User: The target is the HTH araC/xylS-type domain-containing protein from Pseudoalteromonas citrea, or possibly one domain of it: MCERTLIRRFHKHVGLSPSAYVRLARLEKTKFLLRSTTDNFDIISAHVGYQDANALNKQFKAQYGTSMVQWRRIG

The starting binder is an antibody Fv: VH: EVQLVQSGPELKKPGASVKVSCKASGYTFTDFLINWVRQAPGQGLEWMGWILTDTGKTTYADDFKGRFVFSLDTSVSTAYLQISSLKAEDTAVYYCERFARNGNWGQGTLVTVSS VL: DIQVTQSPSSLSASVGDRVTITCITSTDISGYLNWYQQKPGKVPKLLISGATSLQPGVPSRFSGSGSGTDFTLTISSLQPEDVATYYCLQNGSSLFTFGQGTKVEIK

Where does it sit?

Model: On a mostly helical patch from target K29 to H47, including the T37 to N40 loop, with R72 alongside. Numbering is sequential along each chain, not by an antibody scheme. All structures and binding effects here are computed, not measured, and may be mistaken. Each mutant is compared with the reference, the best design so far.

User: What does heavy-chain L52G do?

Model: Predicted binding is greatly reduced. This CDR-H2 leucine rests against target A46 and H47, and with glycine no reliable complex emerges. Removing the side chain probably costs a nonpolar contact and loosens the loop.

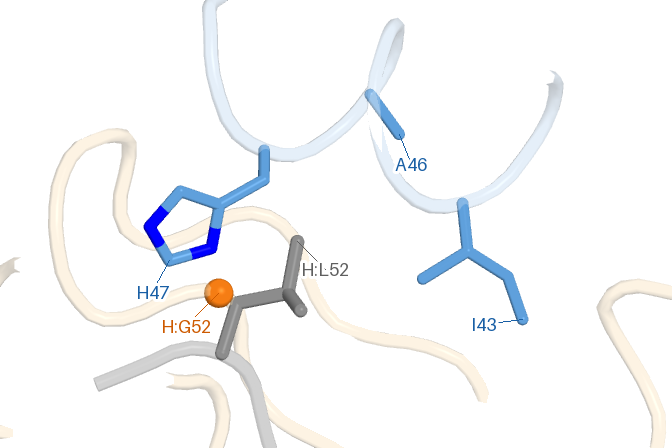
Heavy-chain L52G near target I43, A46 and H47, with the old side chain gray, the new one orange and target residues blue. In every panel, a dashed line is a polar contact in that particular model; the text follows the consensus of the predictions, so the two can differ.

User: And heavy-chain N102I + light-chain G31D?

Model: Predicted affinity rises, and this mutant becomes the reference. Neither position, in CDR-H3 and CDR-L1 respectively, touches the target consistently before or after. Elsewhere, heavy-chain D54 gains a salt bridge to target K29. The benefit may be indirect, and neither swap can be credited alone.

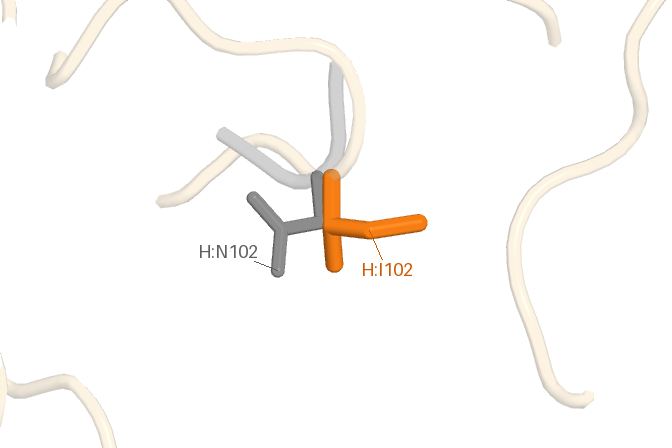
Heavy-chain N102I, with no target residue close enough to draw.

User: What about light-chain N91H?

Model: Computed binding goes down sharply. The CDR-L3 asparagine hydrogen-bonds to the backbone of target T38 and, through its own backbone, to target N40. Histidine keeps these bonds and also leans on T38, while light-chain Y32 loses its contact there. The ring may crowd its neighbor, but the contacts hardly explain so large a drop.

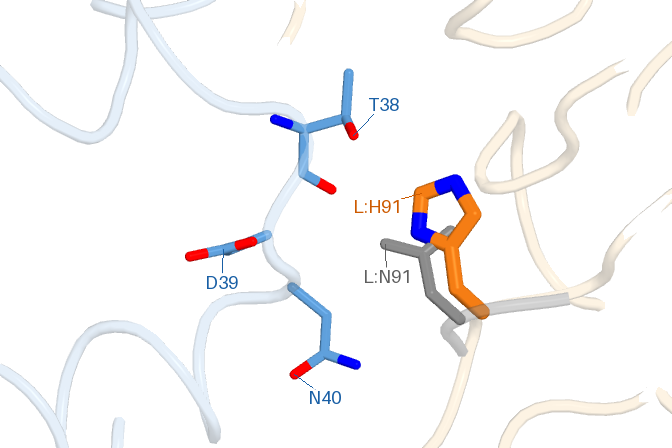
Light-chain N91H beside target T38, D39 and N40.

User: How does heavy-chain L52F + light-chain Y32A fare?

Model: It is a much poorer predicted binder. The leucine lies against target A46 and H47, while the CDR-L1 tyrosine covers target T38, D39 and N40 and hydrogen-bonds to R72. The mutant has no dependable pose. Phenylalanine may fit badly, alanine may leave a gap, or both.

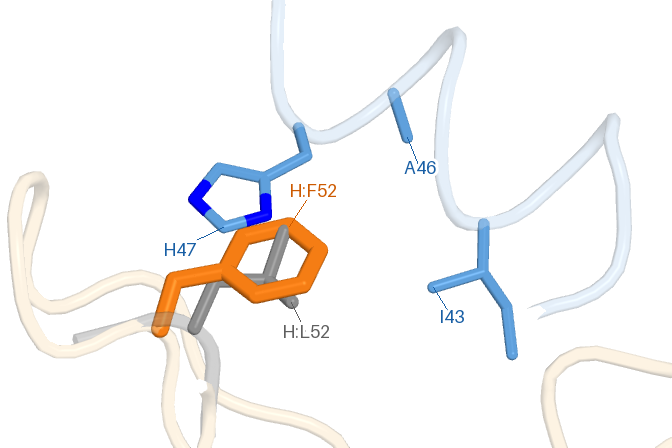
Heavy-chain L52F near target I43, A46 and H47.

User: Light-chain Y32F + N34R?

Model: The predicted effect is strongly negative, and the binder's placement becomes uncertain. Phenylalanine keeps the ring but lacks the hydroxyl for bonding to target R72. Light-chain N34 only grazes target T38, and a long, charged arginine may not fit there. The two effects cannot be separated.

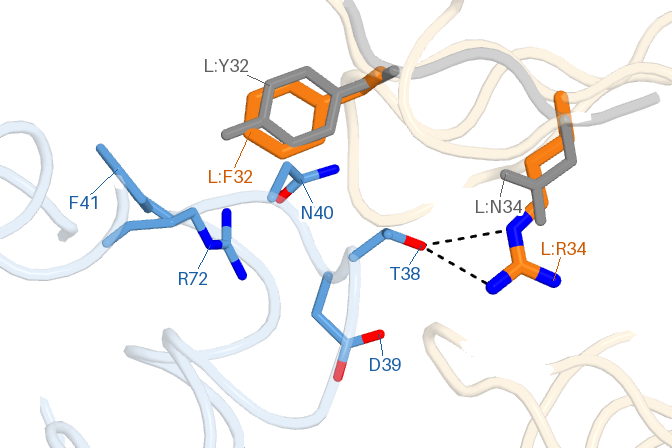
Light-chain Y32F + N34R near target T38 to F41 and R72.

User: What happens with heavy-chain F99R + A100H + R101T + light-chain G92L?

Model: Predicted affinity falls steeply. In CDR-H3, R101 hydrogen-bonds to the backbones of target R35 and S36 and lies against T37; threonine has far less reach. The other swaps enlarge or charge residues that only brush target S36 to N40. No trustworthy pose remains to show which matters most.

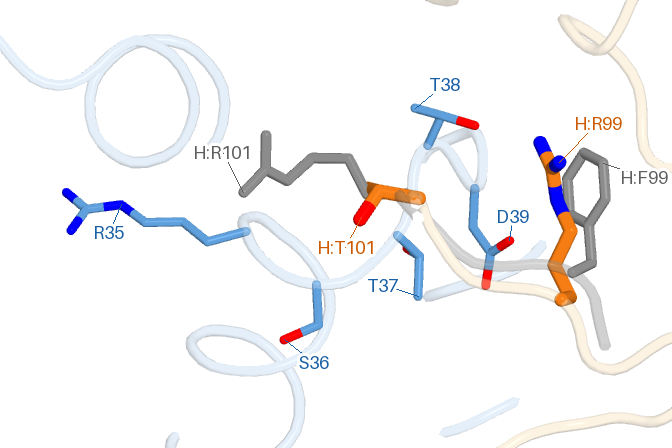
Heavy-chain R101T + F99R overlaid on the reference pose, near target R35 to D39.

User: And light-chain S30K + Y32N?

Model: Computed binding drops a long way, with no well-defined complex. Light-chain S30 has no lasting target contact, so suspicion falls on losing the tyrosine's ring and its reach to target R72. The added lysine could also contribute.

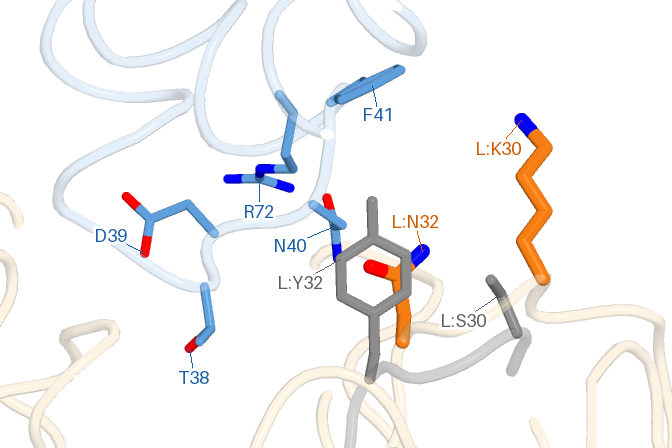
Light-chain Y32N + S30K near target T38 to F41 and R72.

User: What about heavy-chain D31S + L52A + K57R + light-chain Y32T?

Model: This is a far poorer predicted binder, without a credible pose. In CDR-H1, heavy-chain D31 forms a salt bridge with target K29 and touches target F32; serine gives up that charge. Heavy-chain L52 and light-chain Y32 both shrink, and heavy-chain K57, against target A46, becomes bulkier. Any of these could be responsible.

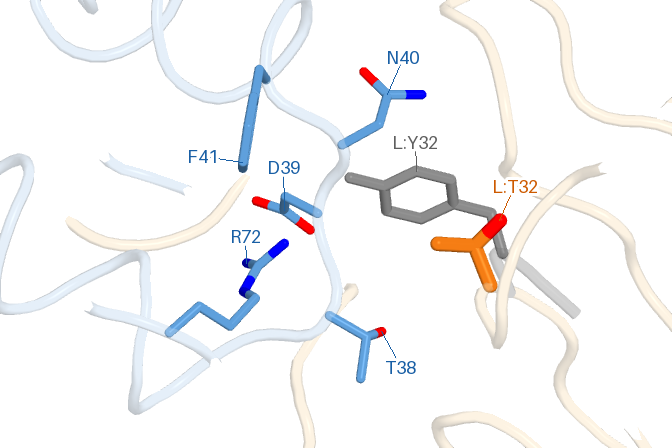
Light-chain Y32T near target T38 to F41 and R72.

User: Heavy-chain L52K + light-chain G92P?

Model: Predicted binding is much reduced, and no pose is convincing. Lysine brings a charge where leucine meets target A46 and H47. Proline replaces a flexible glycine at the edge of target N40 and might distort CDR-L3. Both explanations are inferences.

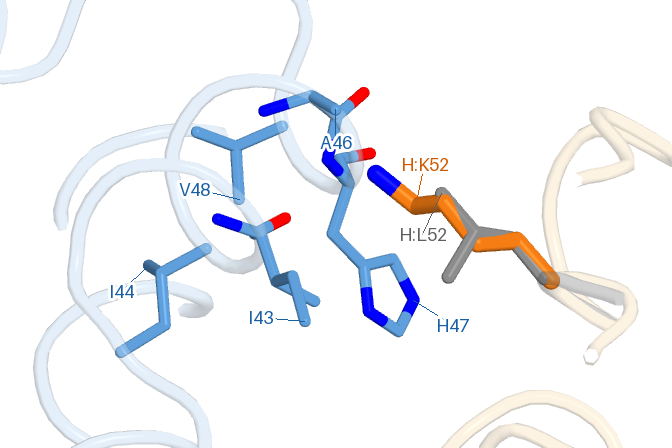
Heavy-chain L52K overlaid on the reference pose, near target I43, I44 and A46 to V48.

User: How about heavy-chain L33H + light-chain N91D?

Model: Predicted affinity falls heavily, leaving the docking uncertain. The CDR-H1 leucine lightly touches target D39 and I43, and histidine is more polar. Aspartate lacks the side-chain donor with which asparagine can bond to the target T38 backbone, and puts a negative charge near target D39. Either swap could hurt.

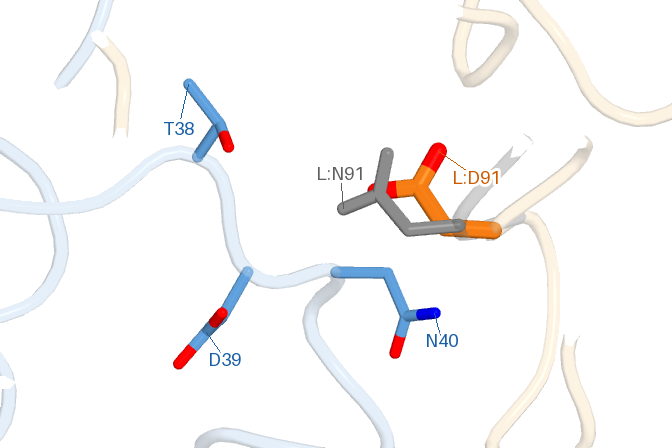
Light-chain N91D beside target T38, D39 and N40.

User: And light-chain N91H + G92Y?

Model: The predicted effect is very negative. N91H alone already scores poorly, though it keeps its bonds to target T38 and N40. Adding tyrosine where glycine skims N40 brings no rescue and leaves no reliable pose, perhaps through crowding.

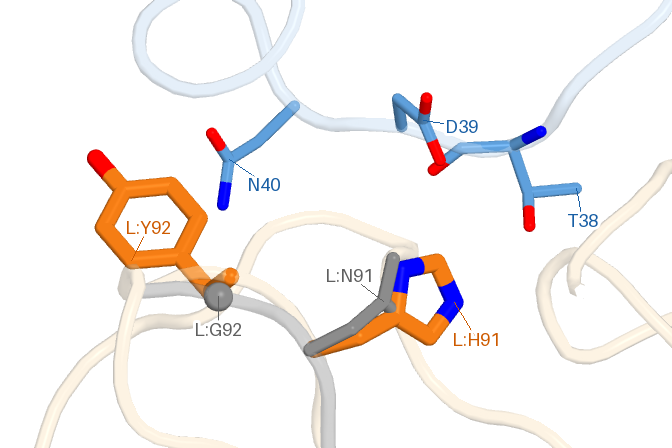
Light-chain N91H + G92Y beside target T38, D39 and N40.

User: What does heavy-chain A100G + R101Y + light-chain S49D + S93G do?

Model: Computed binding goes far down, and the complex is unresolved. Tyrosine is unlikely to reproduce the arginine's bond to the target R35 backbone. Glycines may loosen heavy-chain 100, near target S36 and T37, and light-chain 93, whose backbone bonds to target N40. The framework aspartate adds charge beside target T38. No single cause is isolated.

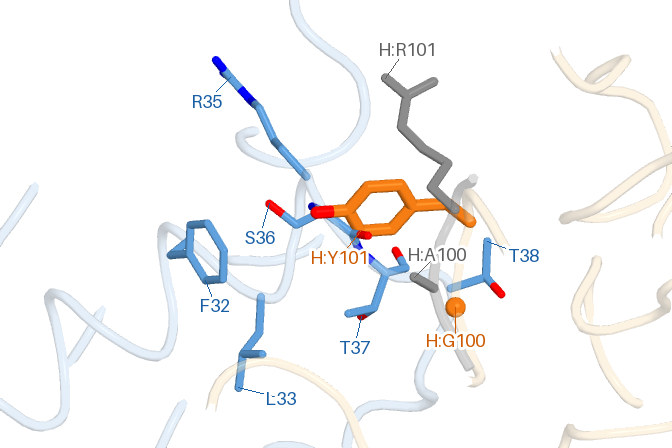
Heavy-chain R101Y + A100G overlaid on the reference pose, near target F32, L33 and R35 to T38.

User: Heavy-chain D31Y?

Model: Predicted binding is improved, making this the reference. Aspartate's salt bridge to target K29 gives way to a ring lying across target K29, F32 and L33, and the broader nonpolar contact plausibly compensates. Heavy-chain D54 also gains a backbone hydrogen bond to target H47, while light-chain Y32 loses its bond to target R72.

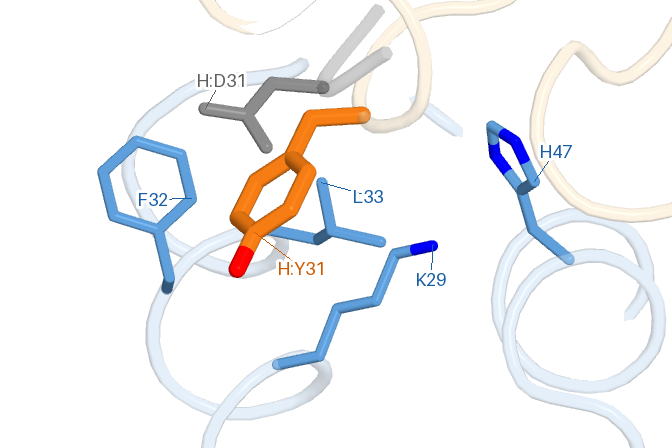
Heavy-chain D31Y near target K29, F32, L33 and H47.

User: What about heavy-chain Y31D + D54N + G103P + light-chain S94N?

Model: It is a better predicted binder and takes over as the reference. Heavy-chain D31 returns with its salt bridge to target K29. Heavy-chain N54 gives up its own bridge to K29, but rests on target H47 and bonds to its backbone. Heavy-chain P103 makes no steady contact and may stiffen CDR-H3. Light-chain N94 brushes target D42 and I43 as well as N40.

Meanwhile, heavy-chain L52 loses contact with target H47, and light-chain Y32 with target T38 and D39. The gain belongs to the combination, so it does not show that aspartate beats tyrosine at heavy-chain 31.

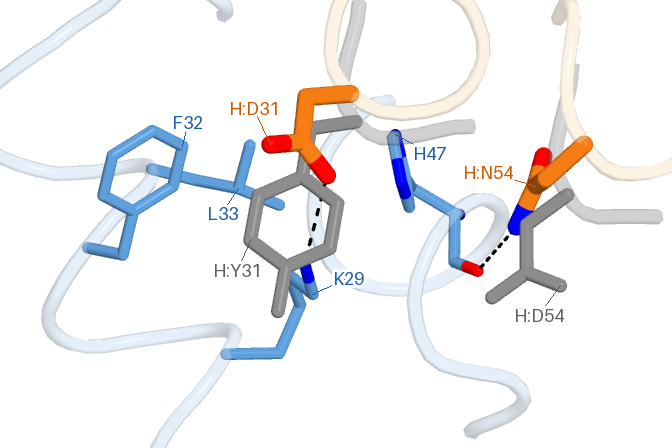
Heavy-chain Y31D + D54N near target K29, F32, L33 and H47.

User: And light-chain Y32V?

Model: Predicted affinity falls dramatically. In the reference, the tyrosine touches target N40 and again bonds to R72; valine holds no consistent contact. The pose shifts, and heavy-chain T30 loses its backbone bond to target H47. This lone swap suggests that the tyrosine helps position the whole antibody.

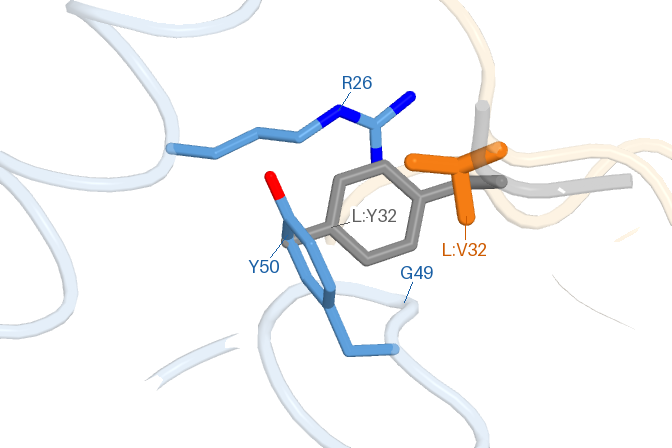
Light-chain Y32V with the earlier binder overlaid on the mutant's pose, near target R26, G49 and Y50.

User: Heavy-chain L33P?

Model: Predicted binding is severely reduced, with no dependable complex. The leucine now sits against target I43, a good nonpolar match. Proline is shorter and lacks a backbone NH, so it may both lose that contact and disturb the fold around CDR-H1.

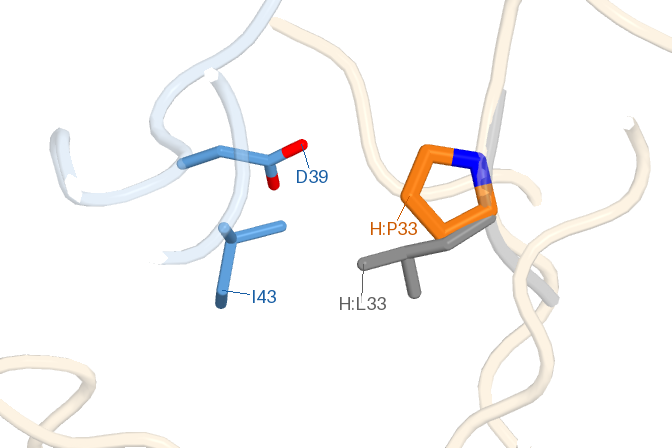
Heavy-chain L33P near target D39 and I43.

User: What about heavy-chain R101H?

Model: The predicted effect is negative and large. Arginine runs along target S36 and T37 and bonds to the backbones of R35 and S36, whereas histidine yields no settled pose. Like threonine and tyrosine, it lacks the flexible chain and guanidinium tip that this spot seems to need.

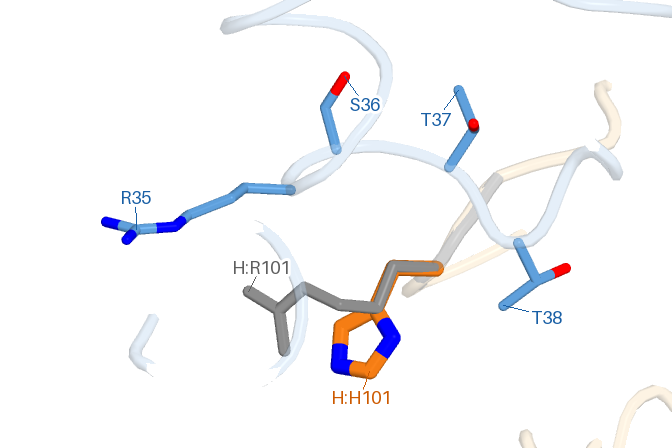
Heavy-chain R101H overlaid on the reference pose, near target R35 to T38.

User: Which design comes out best, and what does this target want?

Model: The best carries heavy-chain D54N + N102I + G103P + light-chain G31D + S94N. It is a far better predicted binder than the start, with a confidently modelled interface: VH: EVQLVQSGPELKKPGASVKVSCKASGYTFTDFLINWVRQAPGQGLEWMGWILTNTGKTTYADDFKGRFVFSLDTSVSTAYLQISSLKAEDTAVYYCERFARIPNWGQGTLVTVSS VL: DIQVTQSPSSLSASVGDRVTITCITSTDISDYLNWYQQKPGKVPKLLISGATSLQPGVPSRFSGSGSGTDFTLTISSLQPEDVATYYCLQNGSNLFTFGQGTKVEIK

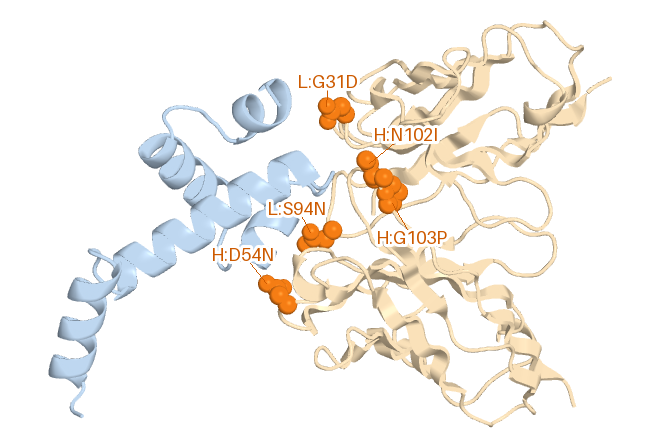
The final complex, with the target pale blue, the binder pale orange and side chains differing from the start as orange spheres.

The predictions favor keeping heavy-chain R101 and light-chain N91 as hydrogen-bond donors to the target backbone at R35 and T38, and tyrosine at light-chain 32 beside target N40 and R72. They favor leucines at heavy-chain 33 and 52, against target I43 and A46. Heavy-chain F32 and W50 and light-chain F96 add aromatic contacts, though none is varied here.

There is more freedom near target K29 and H47, where heavy-chain 31 accepts an acid or an aromatic ring, and heavy-chain 54 aspartate or asparagine. Swaps outside the interface also appear in improved combinations. The predictions argue against shortening heavy-chain L52, heavy-chain R101 or light-chain Y32, putting histidine at light-chain 91, or placing proline at heavy-chain 33.